The target is tomato protein STIG1: SVTNHTYSTTNSYTNVALSARKVVFPPPRQLGKDNSDDDDLICKTCKRLSEHRTCCFNYFCVDLFTNRFNCGSCGLVCIVGTRCCGGICVDIKKDNGNCGKCNNVCSPGQNCSFGLCVSA

The starting design is a 72-residue minibinder: DISVETYYKFMELEREVIKLILQLEKKPDKKKRKKLEKLIPELEKYIKDMPEELKDNANFPLKKIKDFLKKQ

Computed backbone of the complex, before any changes:
């Protein structure tokens, strides 16, 4: 379940300054009775599996650069309508630096509108 | 879009895949290998329904399984 939290929504659409909204998900309890050497092994080797992965909650090996539900930090969920680009929550429909997709930078004189770079 | 709860269920499955691969790299085990292979269709089910921007994330464990099996 999703626990309620406080977040500022007044300027959430200014995008990059609002890297994420914290939605605290209690991590799933470790199911079963095995809080074991296997959990240690996963976390100890997590960075070897991928450059941007880290161990979240001593349990999940998570790519913080692209995972919208753990963007840039464990448990930081990008708000609906935003995407995780390089560990930052962005609105790809408005963000000139990530227009339509991550790392798609609009040219000078263009603005991102509905995910497309258009002349102003 | 995908719910947080559903994505966490996918992450549990991904965790199981990673665990099995790491264990199998240390010691071959036919039972664990069969268990790993049985996770493939479950992963494919999640990947099919995953939002486009998350499909690369969702494919990660499946790619790891395929890479592991080719080396064996």
């Amino acid at each position: 379940s999703v626990t309620n939290h406080t977040y500022s929504t007044t300027n959430s659409y200014t995008n990059v300054a609002l890297s994420a909204r914290k939605v605290v998900f209690p991590p799933p309890r470790q199911l079963g009775k095995d809080n074991s050497d296997d959990d240690d092994l996963i976390c100890k080797t997590c960075k070897r599996l991928s450059e941007h992965r880290t161990c979240c909650f001593n349990y999940f090996c998570v790519d913080l650069f692209t995972n919208r539900f753990n963007c840039g930090s464990c448990g930081l969920v990008c708000i609906v309508g935003t995407r995780c680009c390089g560990g930052i929550c962005v609105d790809i429909k408005k963000d000139n630096g990530n227009c339509g997709k991550c790392n798609n930078v609009c040219s000078p004189g263009q603005n991102c509108s509905f995910g497309l770079c258009v002349s102003a | 879009d995908i719910s947080v709860e559903t994505y966490y269920k996918f992450m549990e499955l991904e965790r199981e895949v990673i665990k099995l691969i790491l264990q199998l790299e240390k010691k071959p085990d036919k039972k664990k290998r069969k268990k790993l292979e049985k996770l493939i269709p479950e992963l494919e089910k999640y990947i099919k329904d995953m939002p486009e921007e998350l499909k690369d994330n969702a494919n990660f464990p499946l790619k790891k399984i395929k890479d592991f099996l080719k080396k064996q």

The site combines an aromatic patch (target F25, Y59, F60 and F69) with an aliphatic one (L41, I42 and L49), alongside charged D38, D39, R53, R68 and R83. The binder's first helix spans both patches, supported by its third helix and a loop. All structures and outcomes here are computed, not measured.

## Step 1: Y7G, E14F

In the first helix, binder Y7 touches target F69 and hydrogen-bonds to N67, while binder E14 forms a salt bridge with target R53. Is the Y7G/E14F variant worth pursuing?

Result: No, predicted binding is far worse, with no reliable placement of the binder. Losing both an aromatic contact and a charge pair may be responsible.

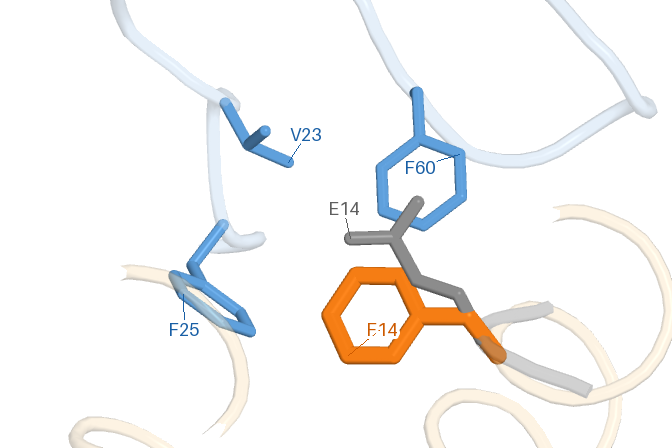
E14F near target V23, F25 and F60 (blue), with the old binder overlaid on the new pose, the old side chain gray and the new one orange. Here and below, any dashes link polar atoms that lie close in one sampled model; some don't hold up in repeat predictions, and the text doesn't count them.

## Step 2: Y7F, E12F

Y7F removes the hydroxyl from the ring beside target N67. Binder E12, also in the first helix, touches target F60 and hydrogen-bonds to Y59. Does Y7F/E12F improve binding, or is it a liability?

Result: It is a predicted liability. Binder F7 keeps its packing and F12 adds target P28 and L31, but both hydrogen bonds disappear, perhaps outweighing the added contact.

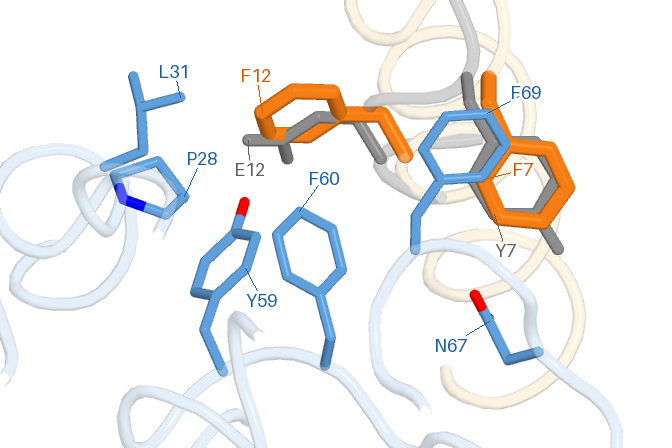
E12F and Y7F with target P28, L31, Y59, F60, N67 and F69.

## Step 3: Y7F, F60W

Binder Y7 contacts target N67 and F69. The binder's own F60, in the third helix, rests against target L49, S50 and R53. True or false: Y7F/F60W strengthens binding.

Result: True, predicted binding improves, and this becomes the working design. Binder W60 lies against target L49 and R53, and binder I18 gains target C61. Since Y7F also appears in step 2, the broader tryptophan ring beside arginine is a plausible contributor, though it is not tested alone.

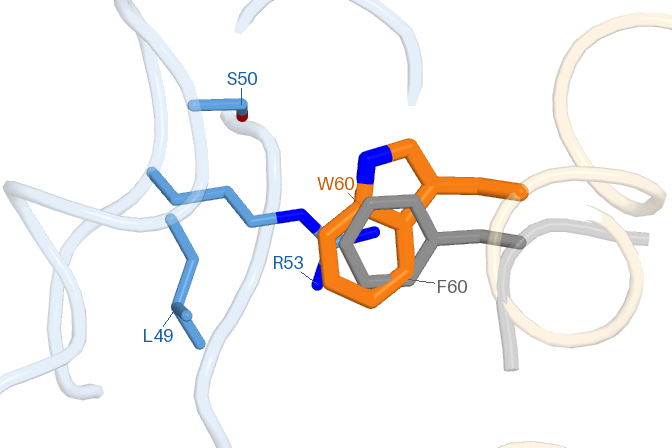
F60W with target L49, S50 and R53.

## Step 4: R15V, Q23Y, E53W

In the first helix, binder R15 pairs with target D39 and hydrogen-bonds to the Y59 backbone, while binder Q23 hydrogen-bonds to target D38. Binder loop residue E53 pairs with target R83. In what direction, if any, would R15V/Q23Y/E53W move binding?

Result: Sharply downward in the prediction, leaving the binding geometry uncertain. The likely cost is removing two salt bridges at once.

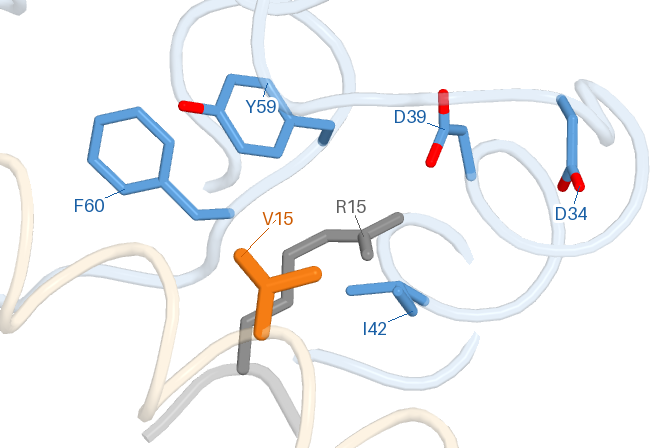
R15V with target D34, D39, I42, Y59 and F60.

## Step 5: L22F, N57Y

Binder L22, in the first helix, meets target L41 and I42. Binder N57, in the third, touches target T66. Is L22F/N57Y worth pursuing?

Result: No, it is predicted to bind worse, although binder Y57 gains a hydrogen bond to target N67. Binder F22 trades target I42 for T45, suggesting that a ring may fit this aliphatic patch less well.

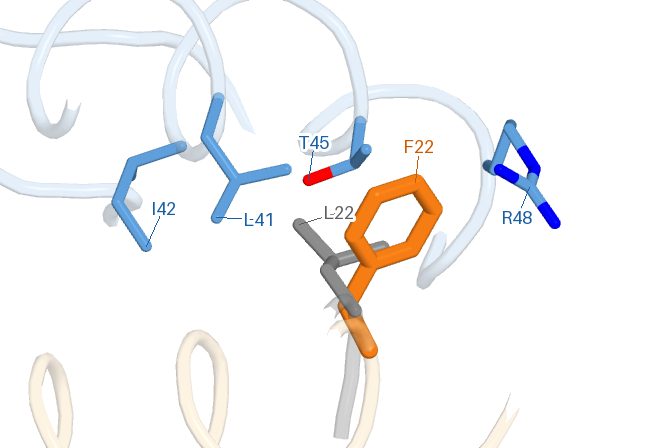
L22F with target L41, I42, T45 and R48.

## Step 6: F7G, K9R, N57M

Binder F7 covers target N67 and F69, binder K9 has no lasting contact, and binder N57 touches target T66. Does F7G/K9R/N57M help or hinder binding?

Result: It hinders predicted binding. R9 and M57 behave much like their predecessors, but G7 only grazes target F69. The missing ring is the likeliest cause, and glycine may also loosen the helix.

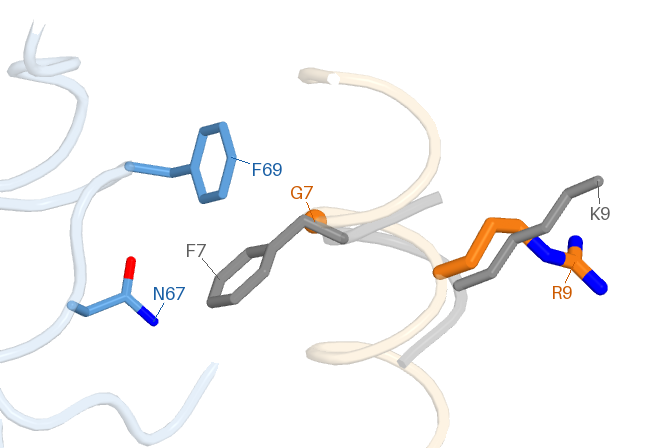
F7G and K9R with target N67 and F69.

## Step 7: E12I, N57I

Binder E12 contacts target Y59 and F60, and binder N57 sits against target T66. True or false: E12I/N57I strengthens binding.

Result: False; predicted binding is essentially unchanged, and neither substitution is kept. I12 retains target F60 and I57 retains target T66. The lost hydrogen bond to target Y59 appears dispensable, or is offset by new packing from binder Y8.

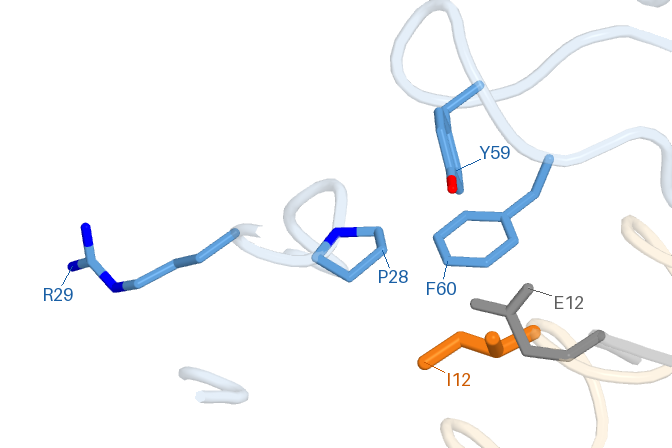
E12I with target P28, R29, Y59 and F60.

## Step 8: V4P, R15I, L22W

Along the binder's first helix, V4 touches target F69, R15 pairs with target D39, and L22 meets target L41 and I42. Which way, if any, would V4P/R15I/L22W move binding?

Result: Predicted binding falls steeply, and no dependable pose emerges. As in step 4, R15 is lost, but proline's backbone constraints or tryptophan's bulk could also contribute.

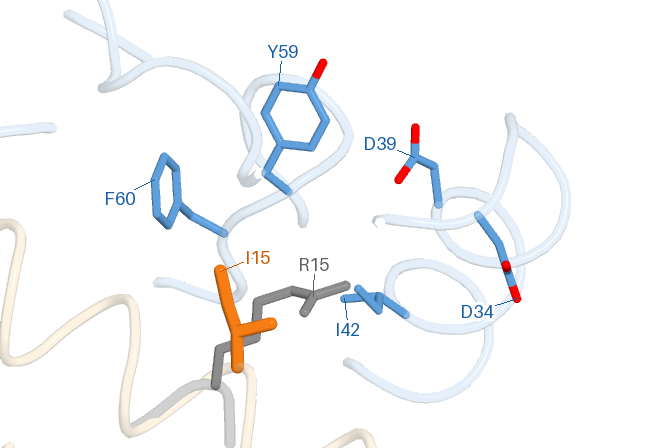
R15I with target D34, D39, I42, Y59 and F60.

## Step 9: M11H, I18W

Midway along the first helix, binder M11 touches target F60, and binder I18 nestles against target I42, L49 and C61. Is M11H/I18W worth pursuing?

Result: No, modelled binding is far weaker, and the new contacts cannot be trusted. Histidine may be too polar for this hydrophobic surface, or tryptophan too large.

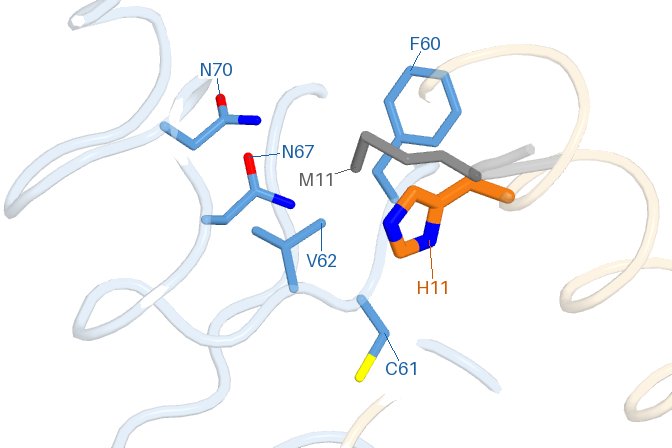
M11H with target F60, C61, V62, N67 and N70.

## Step 10: E53Y, L54T

In the binder's loop, E53 forms a salt bridge with target R83, and L54 brushes target R68. Is E53Y/L54T an improvement or a liability?

Result: A large predicted liability. Y53 hydrogen-bonds to target R83 and reaches I92, while binder T54 also touches R83. These contacts apparently cannot replace the charge pair, the leucine, or both.

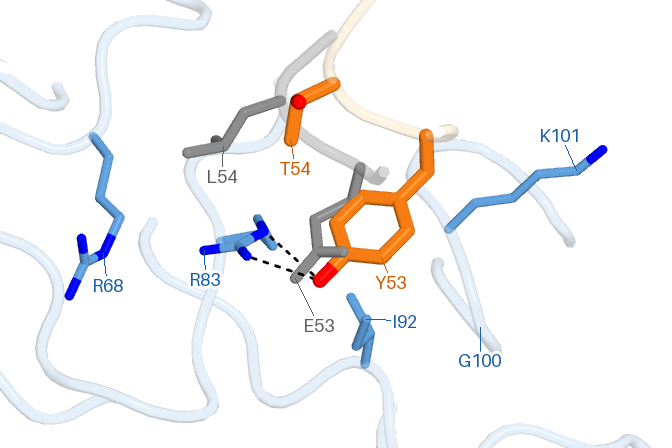
E53Y and L54T with target R68, R83 and I92.

## Step 11: V4L, E12Q

Binder V4 touches target F69, and binder E12 contacts target Y59 and F60. True or false: V4L/E12Q strengthens binding.

Result: False; computed binding stays about level, and the working design stands. L4 keeps target F69, while Q12 keeps only target F60, suggesting that position 12 does not need a charge.

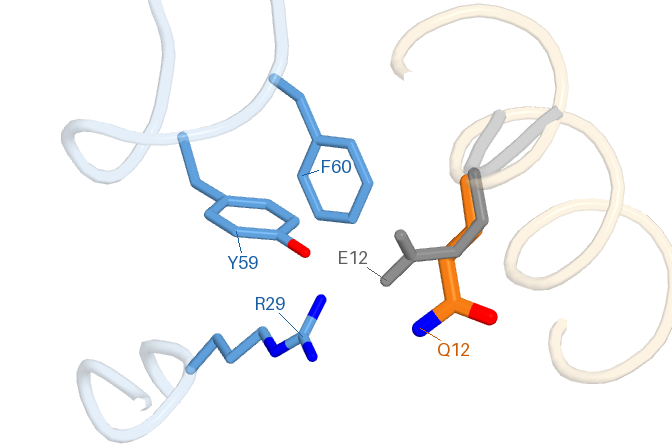
E12Q with target R29, Y59 and F60.

## Step 12: V4I, E53D

Binder V4 rests on target F69, and binder E53 pairs with target R83. In what direction, if any, would V4I/E53D move binding?

Result: Slightly upward in the prediction, and both substitutions are kept. I4 adds target F25, while the shorter D53 switches its salt bridge to target R68 and still touches R83. Either the extra packing or the new pairing could help.

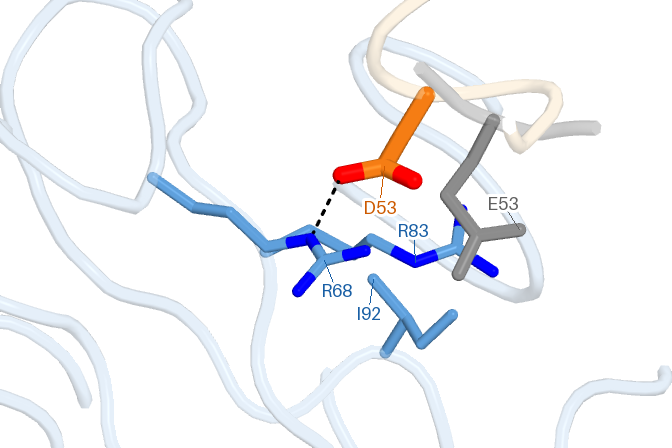
E53D with target R68, R83 and I92.

## Step 13: E12I, K34E, Y46F

Binder E12 still contacts target Y59 and F60. Binder K34 and Y46, in the second helix, make no persistent target contact. Is E12I/K34E/Y46F worth pursuing?

Result: Yes, predicted binding is slightly better, and all three carry forward. I12 meets target P28 and F60, while binder E34 and F46 remain off the interface. E12I was part of a neutral pair in step 7, so the contacts do not clearly explain the gain.

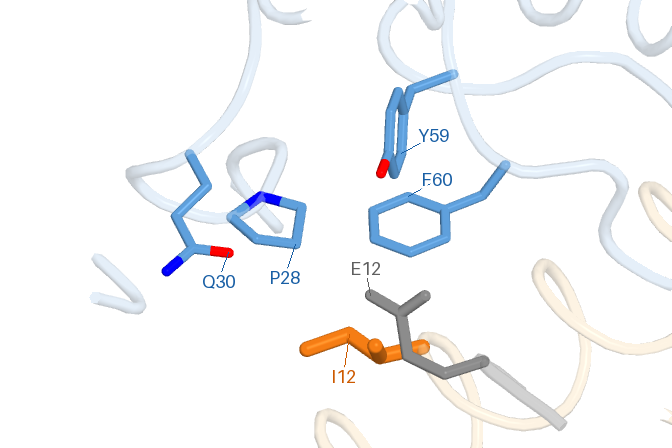
E12I with target P28, Q30, Y59 and F60.

## Step 14: I12M, N57T, W60F

Binder I12 touches target P28 and F60, binder N57 now hydrogen-bonds to target T66, and binder W60 covers target L49, S50 and R53. Does I12M/N57T/W60F improve binding, or is it a liability?

Result: It is a slight predicted liability and is not kept. M12 adds target Y59, and binder F60 keeps the same partners, but T57 only skims target T66 and N67. The lost hydrogen bond or the smaller ring may be responsible.

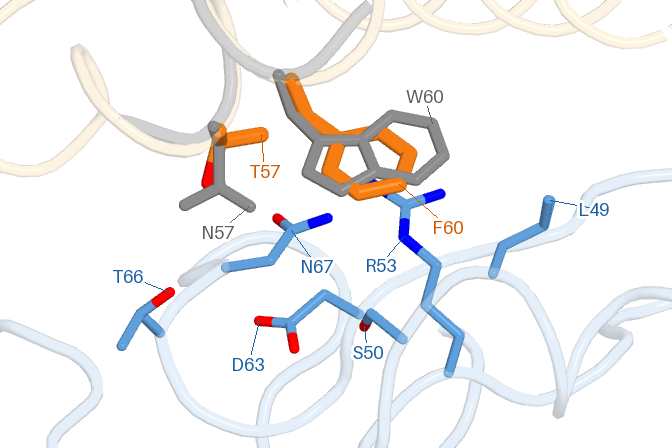
W60F and N57T with target L49, S50, R53, T66 and N67.

## What the target wants

The best design comes from step 13, carries V4I, Y7F, E12I, K34E, Y46F, E53D and F60W, and is predicted to bind far better than the start: DISIETFYKFMILEREVIKLILQLEKKPDKKKREKLEKLIPELEKFIKDMPEDLKDNANWPLKKIKDFLKKQ

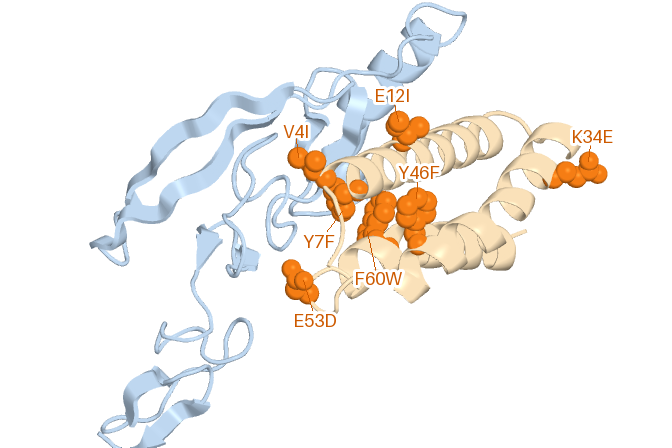
The final complex, with the target pale blue, the binder pale orange and side chains that differ from the start as orange spheres.

The predictions favor a hydrophobic face on the binder's first helix. Binder I4, F7, Y8 and M11 cover the aromatic patch, while medium-sized I18 and L22 suit the aliphatic one. Position 12 tolerates glutamate, glutamine or isoleucine, and position 60 appears to prefer a large ring beside target L49 and R53.

Around this core, they favor complementary charges: binder E14 with target R53, binder R15 with target D39, and an acid at binder 53 with target R68 or R83. Binder Q23 and N57 add hydrogen bonds.

They disfavor variants with glycine at 7, histidine at 11, bulky rings at 18 or 22, or uncharged residues at 14, 15 or 53. Because every step combines substitutions, these preferences for individual positions remain inferences.